The binder covers a patch of a bacterial DinB family protein where histidine-rich helices meet a methionine-bearing strand and loops with exposed aromatic side chains.

Target: MYSNMQEFVEGYGWESGVTASLLDNLTQESLSVKKADGHNTLGELAYHIATAPAMMMREIKWDMPERGWAPTGEVNLEELRANYRADVEAIKAKAATLSEDELNEVHHVFGMMDWQAKQMFGALVCHEIHHRGQLSVLMRQAGLVVPSIYGPNYEETQEYLKQMQQG

Starting binder, an 82-residue minibinder: GETRIFDNEDDELEELIKYLDDDYEFFKDLLDIANDDDDIKIKASLIPQKPGIYALGIFVSNDDDPDDFQFLALEPIKLDDN

Folding the sequences together gives this model.
């Protein structure tokens, strides 16, 4: 996915900024919405999205907080948002300092695979983008506004189309 | 609890994919393909968080590099403890 760490830091900076904007639009009362019984709630999905970066980097032995892959109690949105932003900044800062030897170092990850550390950065971004797609759908089902991701959102598009019809 | 590892030949993996938010039919078809083609392998990690709550990771090798696994899923699931 990324050819070097500068590309990663810039790309992840963009993607994580978008993800943070979605997390900002969540409401505490919306967190119980789910696609169906037995599936993750909006809150469970948001928690997983926000904590997975720290947990994925821990698989390659980075000193990130052990936040868990899923919530074990109630989700605190203010804490979740702040922790996500802090973890993103820590990841970008450390990624910017890595040597080629550190990138090529092999780690046993997820209890089953031997990856070079550099493989984790693409996996982190792909994982976040995939779940962010799931989050955006659930947010709309919960009646929330999904902010723009790669282009204008529904509300922005409707306003643009209304202006074109008037002119 | 301990992380449990599965591959495409393990019957339990087919049951676990029913708990994913993602499309069960996609993963079911992928398991069937891997079981019919030795060049494709599926492996999974079931990572405990607390009783009944896990993270399920699913990874695939591809035809060009059968020993290099790429992730397909990594998400929380809830399992019945009966």
């Amino acid at each position: 996915m990324y050819s070097n760490m500068q590309e990663f830091v810039e790309g992840y900076g963009w993607e994580s900024g978008v993800t943070a904007s979605l997390l900002d639009n969540l409401t505490q009362e919306s967190l119980s919405v789910k696609k169906a019984d037995g599936h993750n709630t909006l809150g469970e999905l948001a928690y997983h999205i926000a904590t997975a970066p720290a947990m994925m980097m821990r698989e390659i032995k980075w000193d990130m907080p052990e936040r868990g892959w899923a919530p074990t109690g109630e989700v605190n949105l203010e804490e979740l948002r702040a922790n996500y932003r802090a973890d993103v900044e820590a990841i970008k800062a450390k990624a910017a300092t890595l040597s080629e030897d550190e990138l090529n170092e092999v780690h046993h990850v997820f209890g089953m695979m031997d990856w070079q550390a550099k493989q984790m950065f693409g996996a982190l971004v792909c994982h976040e983008i995939h779940h962010r797609g799931q989050l955006s759908v659930l947010m709309r089902q919960a009646g929330l506004v999904v902010p723009s991701i790669y282009g204008p959102n529904y509300e922005e598009t409707q306003e643009y189309l209304k202006q074109m019809q008037q002119g | 609890g301990e992380t449990r590892i599965f591959d495409n030949e393990d019957d339990e993996l087919e049951e676990l994919i029913k708990y994913l938010d993602d499309d069960y039919e996609f993963f079911k078809d992928l398991l069937d393909i891997a079981n019919d083609d030795d060049d494709i392998k599926i492996k999974a990690s079931l990572i405990p968080q607390k009783p009944g709550i896990y993270a399920l990771g699913i990874f695939v090798s591809n035809d060009d590099d059968p020993d290099d696994f790429q992730f397909l899923a990594l998400e929380p699931i809830k399992l019945d403890d009966n």

All structures here are modelled, and their effects on binding are computed rather than measured. Each round alters the template, the best design so far. Swapped residues belong to the binder, and the partners they touch belong to the target.

## Round 1

Is predicted binding diminished by Asp37→Asn, Lys50→Glu and Ala73→Ile? Lys50, on strand 2, rests on Thr72 and hydrogen-bonds to its backbone. Asp37 (loop) and Ala73 (strand 4) have no steady partner.

Result: No, it is enhanced, and this becomes the template. Glu50 keeps only the packing, Asn37 stays free, and Ile73 reaches His130. Covering that ring may help, though no swap is tested alone.

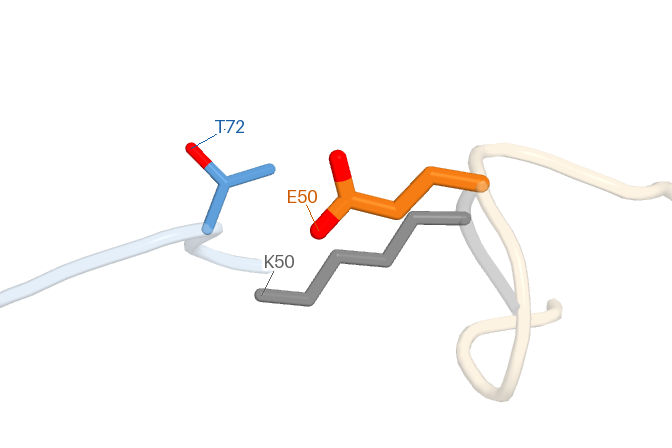
Lys50→Glu beside target Thr72, with the old side chain gray, the new orange and target residues blue. Here and below, any dashes link polar atoms that lie close in one sampled model; the text follows the consensus of the predictions, so the two can differ.

## Round 2

We are choosing designs to keep, so should Gly57→Ala with Leu74→Ile bind worse? Gly57, on strand 3, lacks steady contacts. Leu74, on strand 4, packs against Trp69 and Phe110, its backbone bonding to His48, His127 and His131.

Result: No, it should bind better, and both swaps carry forward. Ala57 touches Phe110, while Ile74 adds packing on His127 but loses the His131 bond. Together they probably fit the aromatic surface more snugly.

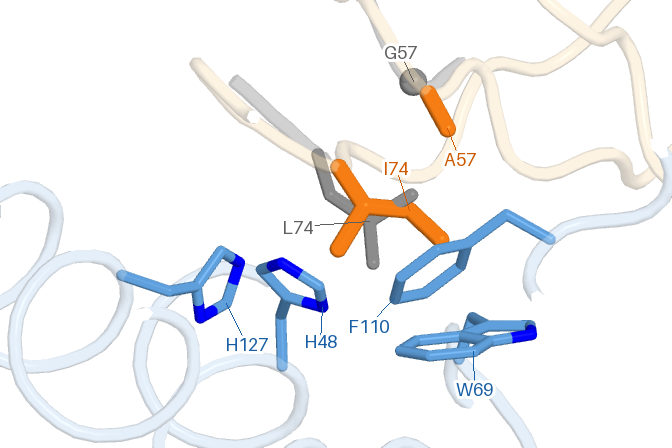
Leu74→Ile and Gly57→Ala with target His48, Trp69, Phe110 and His127.

## Round 3

Is the Ala44→Met, Ile74→Met variant going to bind worse? Ala44, on strand 2, grazes Met112; Ile74 lies against Trp69, Phe110 and His127.

Result: Yes, far worse by prediction, so the template stands. Met44 finds no steady partner, and Met74 trades His127 packing for His48. Flexible methionine may fill this site less well than branched isoleucine.

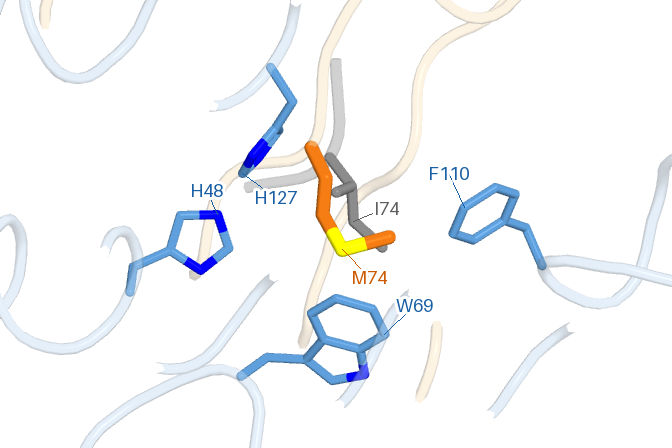
Ile74→Met with target His48, Trp69, Phe110 and His127.

## Round 4

Suppose Asp23→His, Ser45→Val and Phe59→Leu were present: would this be a poorer binder? Loop residue Asp23 hydrogen-bonds to His130 and Gln134, and Ser45 (strand 2) to the Phe110 backbone. Phe59 (strand 3) contacts Phe110, Met112, Met113 and Trp115.

Result: Yes, a much poorer one in the model, and it is dropped. No reliable bound arrangement emerges. Losing a carboxylate, a hydroxyl and an aromatic ring together may remove too many anchors.

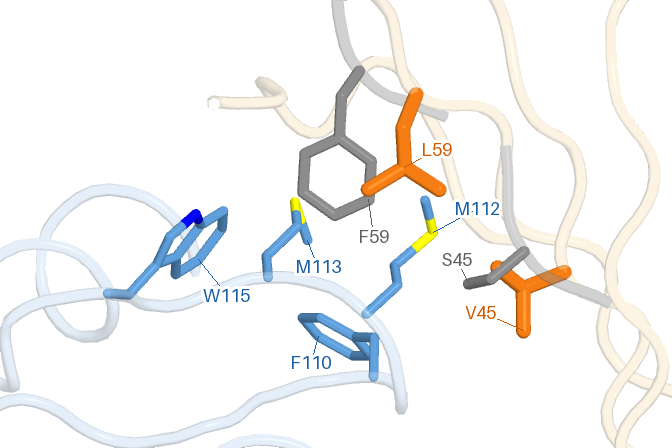
Phe59→Leu and Ser45→Val with target Phe110, Met112, Met113 and Trp115.

## Round 5

Do Asp22→Pro, Ile53→Phe and Ile74→Val make a better binder? Asp22, in the loop, forms a salt bridge with Lys35. Ile53 (strand 3) brushes Ala70, Pro71 and Thr72, and Ile74 meets Trp69, Phe110 and His127.

Result: No, a far worse one is predicted; the template stays. Phe53 settles on Pro71 and Thr72, but Pro22 cannot pair with Lys35 and the shorter Val74 misses Phe110. Those losses likely outweigh the gain.

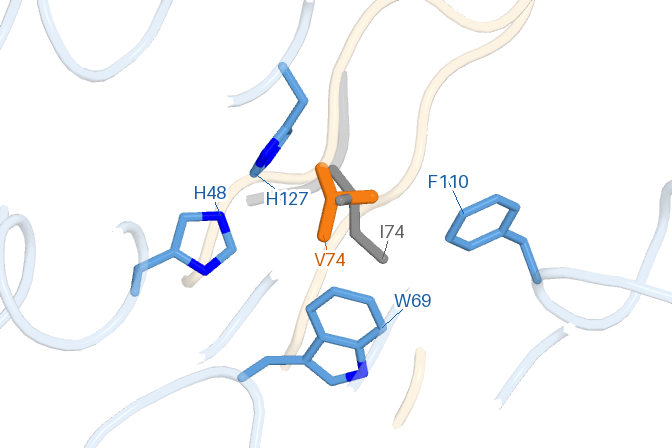
Ile74→Val with target His48, Trp69, Phe110 and His127.

## Round 6

Is combining Asp23→Ala, Ile47→Val and Phe59→Gln neutral for binding? Asp23 bonds to His130 and Gln134, Ile47 (strand 2) leans on Phe110, and Phe59 covers the hydrophobic patch around Met113.

Result: No, it is computed to be highly detrimental and is discarded. Ala23 loses both bonds, Val47 hardly reaches Phe110, and Gln59 retains only Met113. A polar amide probably replaces the ring poorly.

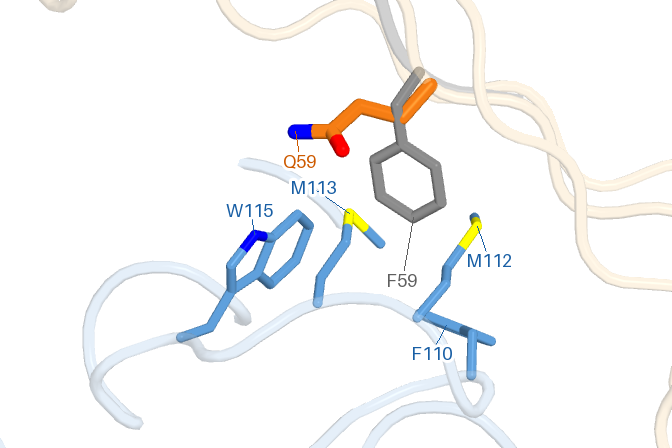
Phe59→Gln with target Phe110, Met112, Met113 and Trp115.

## Round 7

Is predicted binding diminished by Ile53→Thr, Ala57→Gly and Lys78→Arg? Ile53 skims Ala70 through Thr72, Ala57 touches Phe110, and Lys78 (strand 4) pairs with Glu44.

Result: Yes, greatly, so the template is unchanged. Arg78 preserves the salt bridge and Thr53 just brushes Ala70, but Gly57 loses Phe110. Glycine may also loosen the strand.

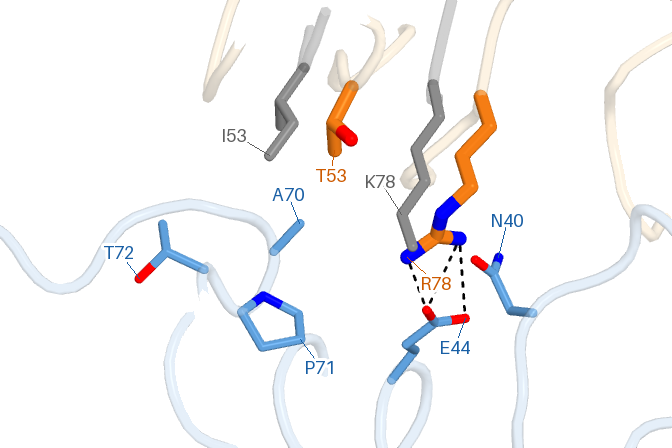
Lys78→Arg and Ile53→Thr with target Asn40, Glu44, Ala70, Pro71 and Thr72.

## Round 8

Should Ala55→His with Phe69→Tyr bind worse than the template? Ala55, on strand 3, sits against Trp69; Phe69, in a loop, sits against Met113.

Result: Yes, it should bind far worse and is set aside. His55 adds a hydrogen bond to Trp69, but Tyr69 has no steady contact, and binder Phe71 loses target Met56 and Phe110. The larger side chains may shift the binder's seating.

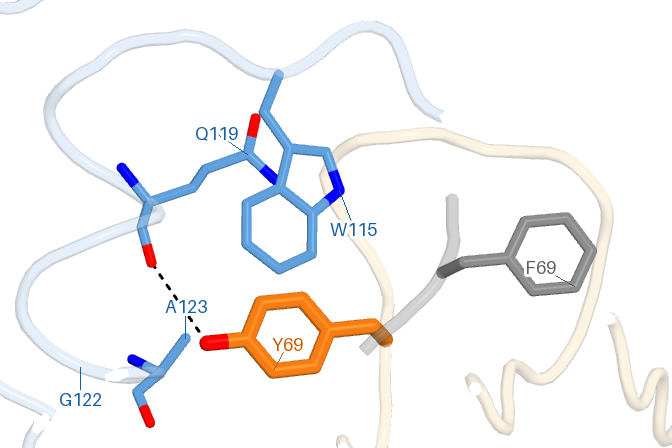
Phe69→Tyr near target Trp115, Gln119, Gly122 and Ala123, with the old binder overlaid on the new pose.

## Round 9

Are Asp23→Asn, Ile47→Leu and Glu75→Leu going to weaken binding? Asp23 bonds to His130 and Gln134, Ile47 touches Phe110, and Glu75 (strand 4) rests on His131.

Result: Yes, sharply in the prediction, and none is kept. Leu47 adds Trp69 and Leu75 holds His131, but Asn23 bonds only to His130, and binder Asp21 loses contacts with Asn40. Removing negative charge may unsettle this polar region.

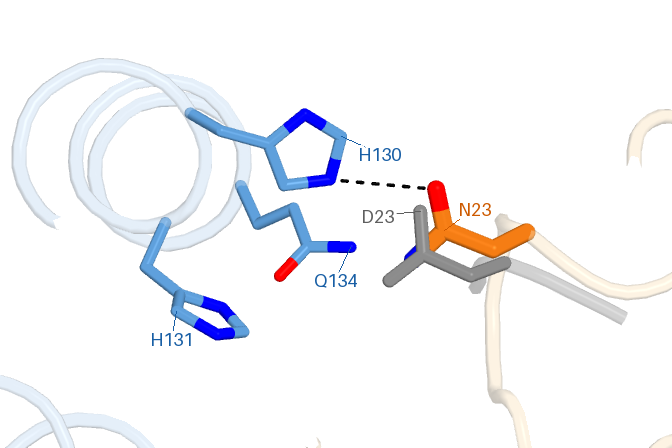
Asp23→Asn with target His130, His131 and Gln134.

## Round 10

Suppose Leu30→Ala, Ile53→Tyr and Glu75→Asp were present: would binding be poorer? Leu30, in helix 2, has no steady partner, Ile53 skims Ala70 through Thr72, and Glu75 rests on His131.

Result: No, it is predicted to be better, and this becomes the template. Ala30 and Tyr53 make no lasting contact, and Asp75 only grazes His131. Binder Asp21 and Asp22 gain bonds to His39 and Gln134, but other bonds vanish, so the contacts leave the improvement unexplained.

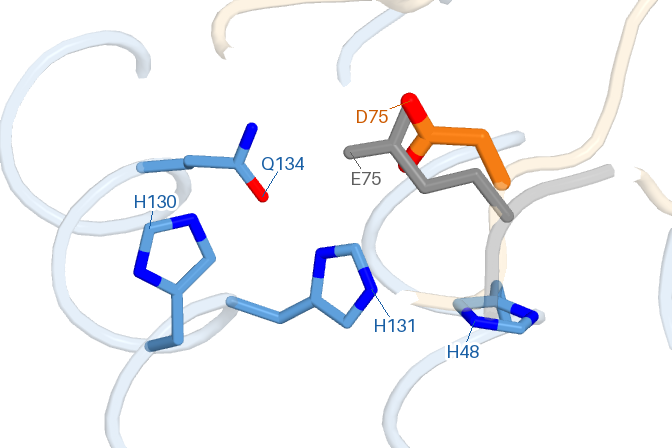
Glu75→Asp with target His48, His130, His131 and Gln134.

## Round 11

Do Ile58→Glu, Asp75→Lys and Pro76→Arg improve the binder? Ile58 (strand 3) grazes Met112, and Asp75 grazes His131. Pro76 (strand 4) packs against His48 and Ala70, its backbone bonding to Asn40.

Result: No, modelled binding is much worse; the template holds. Glu58 and Lys75 scarcely touch the target. Arg76 gains a salt bridge to Glu44 but gives up His48 and Asn40, suggesting that proline's compact fit matters more.

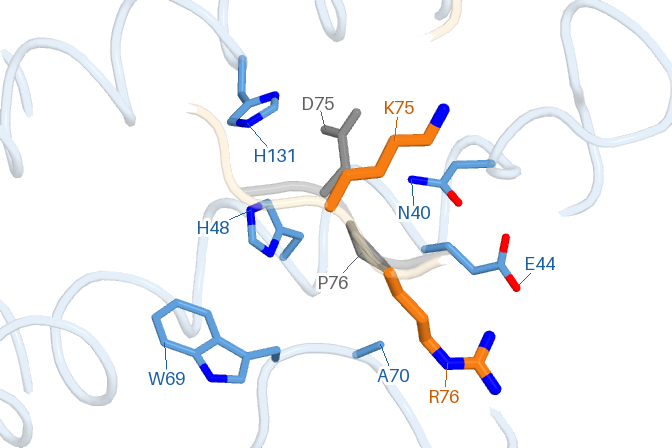
Pro76→Arg and Asp75→Lys with target Asn40, Glu44, His48, Trp69, Ala70 and His131.

## Round 12

Are Lys43→Gln, Glu50→Ile and Ile73→Phe together neutral? Lys43 (strand 2) packs on Met112 and bonds to its backbone, Glu50 touches Thr72, and Ile73 touches His130.

Result: No, they are predicted to be detrimental and are dropped. Ile50 and Phe73 keep the same partners, while Gln43 keeps only the bond. The lost packing may contribute, as may binder Asp21 releasing His39.

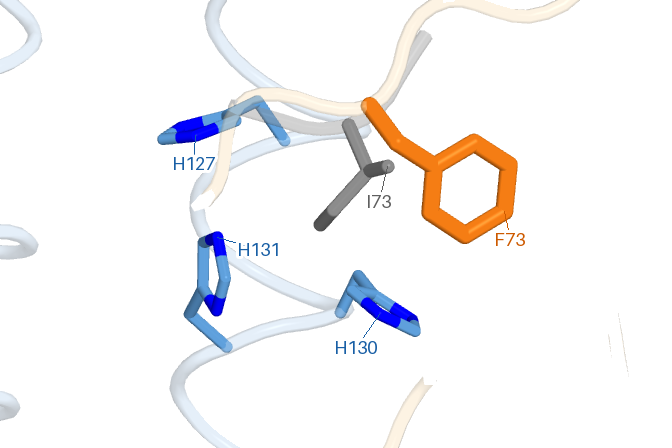
Ile73→Phe with target His127, His130 and His131.

## Round 13

Is computed binding diminished by Ile5→Leu, Ile58→Arg and Ile74→Leu? Ile5 (strand 1) lies on Gly111 and Met112, and Ile58 grazes Met112. Ile74 now nestles among His48, Met56, Trp69, Phe110 and His127.

Result: Yes, severely, so the template remains. Leu5 and Arg58 make only glancing contact, and Leu74 keeps just its backbone bond to His48. Leucine did pack here earlier, so the accompanying swaps may share the blame.

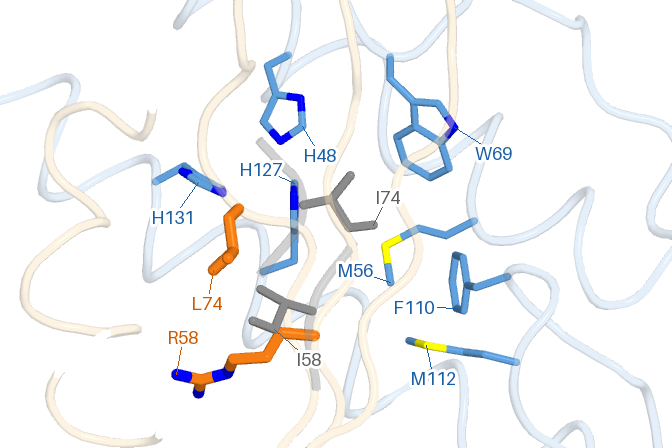
Ile74→Leu and Ile58→Arg with target His48, Met56, Trp69, Phe110, Met112, His127 and His131.

## Round 14

Should Ala44→Ile, Leu72→Phe and Lys78→Asn bind worse than the template? Ala44 grazes Met112, Leu72 (strand 4) touches Phe110, and Lys78 pairs with Glu44.

Result: Yes, far worse is expected, and the variant is rejected. Ile44 still only grazes Met112, while Phe72 adds Met113 and Trp115. Uncharged Asn78 forfeits the salt bridge, a plausible cost.

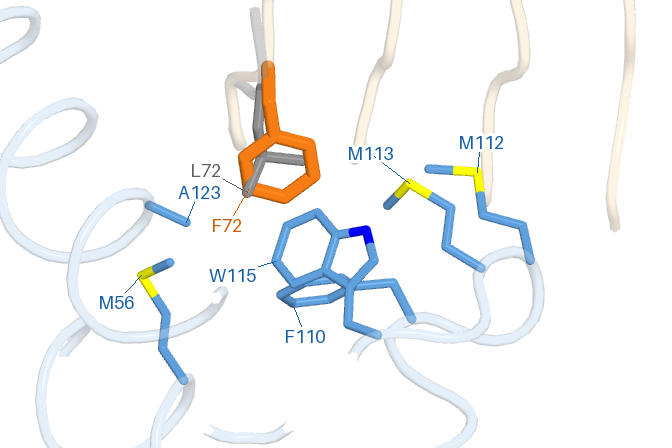
Leu72→Phe with target Met56, Phe110, Met112, Met113, Trp115 and Ala123.

## Round 15

Is the Gln49→Arg, Leu72→Phe variant going to bind worse? Gln49 (strand 2) packs on Trp69 and bonds to its backbone; Leu72 touches Phe110.

Result: Yes, much worse as modelled; neither swap is kept. Arg49 leaves Trp69 for Gly68, Ala70 and Thr72. Phe72 again adds Met113 and Trp115, and the binder's Asp21 and Asp22 again lose bonds, hinting that the ring displaces the binder.

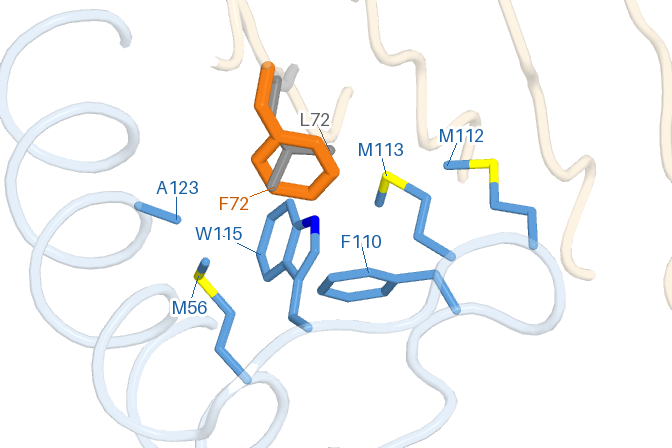
Leu72→Phe among target Met56, Phe110, Met112, Met113, Trp115 and Ala123.

## Round 16

Suppose Ala57→Gly, Ile74→Met and Pro76→Asn were present: would binding suffer? Ala57 touches Phe110, Ile74 fills the site between Trp69 and the histidines, and Pro76 contacts Asn40, His48 and Ala70.

Result: Yes, heavily by prediction, and the template stays. Gly57 loses Phe110, and Met74 stops packing on His48 and Met56. Asn76 bonds to the Trp69 backbone but leaves Asn40 and His48. The interface probably loosens in several places.

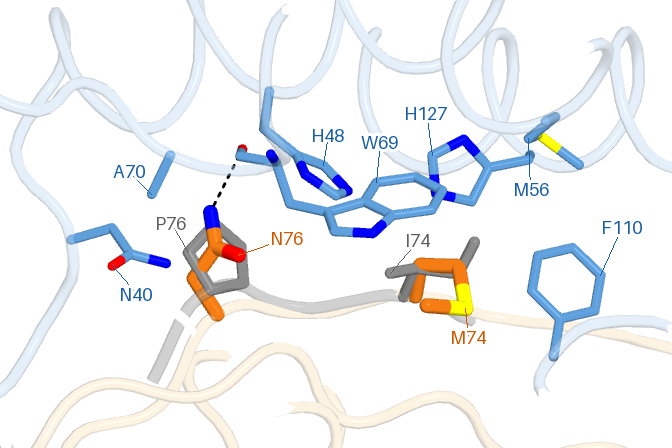
Ile74→Met and Pro76→Asn with target Asn40, His48, Met56, Trp69, Ala70, Phe110 and His127.

## Round 17

Does Asp22→Leu with Ala57→Phe make a better binder? Asp22 pairs with Lys35 and bonds to Gln134; Ala57 touches Phe110.

Result: No, a far worse one is predicted, and it is discarded. The model finds no dependable pose. Leucine cannot make those polar links, and phenylalanine may overcrowd a space that suits a methyl group.

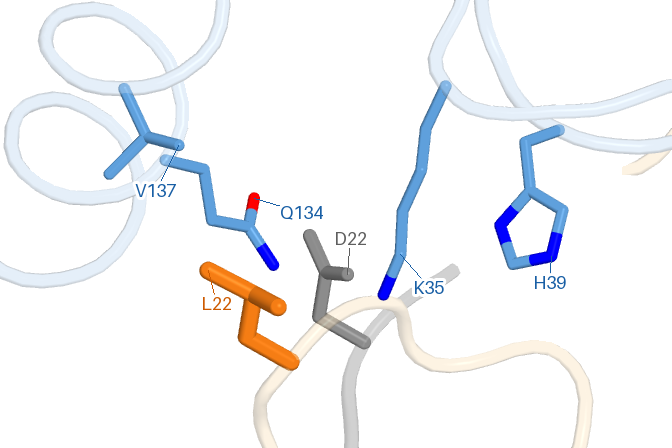
Asp22→Leu with target Lys35, His39, Gln134 and Val137.

## What this target wants

The best design comes from round 10 and also carries the swaps of rounds 1 and 2. Its modelled interface is confident, and it is predicted to bind far better than the starting binder.

Final binder: GETRIFDNEDDELEELIKYLDDDYEFFKDALDIANDNDDIKIKASLIPQEPGYYALAIFVSNDDDPDDFQFLIIDPIKLDDN

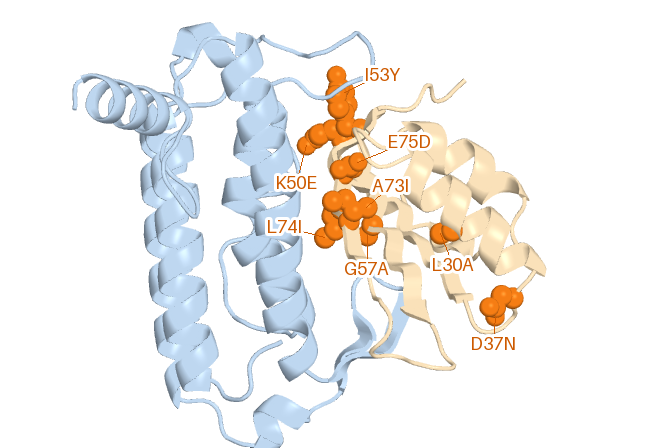
The whole final complex, target pale blue and binder pale orange, with side chains that differ from the start as orange spheres.

The predictions favor a closely fitted hydrophobic center. Binder Ile74 sits among target His48, Met56, Trp69, Phe110 and His127, with its backbone bonding to histidines. Around it, they favor small alanines at binder positions 55 and 57 against Trp69 and Phe110, Leu72 on Phe110, Ile73 on His130, compact Pro76 on His48 and Ala70, and aromatic Phe59 over Met113 and Trp115.

At the polar rim, they favor binder aspartates at 21, 22 and 23 facing target Lys35, His39, Asn40, His130 and Gln134, and a positive charge at 78 for Glu44. Binder Lys43, Ser45 and Gln49 supply hydrogen bonds to the target's backbone.

Every swap comes with others, so individual preferences remain inferences. Still, the predictions argue against stripping the loop's acidic groups, placing glycine or a large ring at 57, replacing Ile74 or Pro76, and enlarging Leu72 merely to add contacts.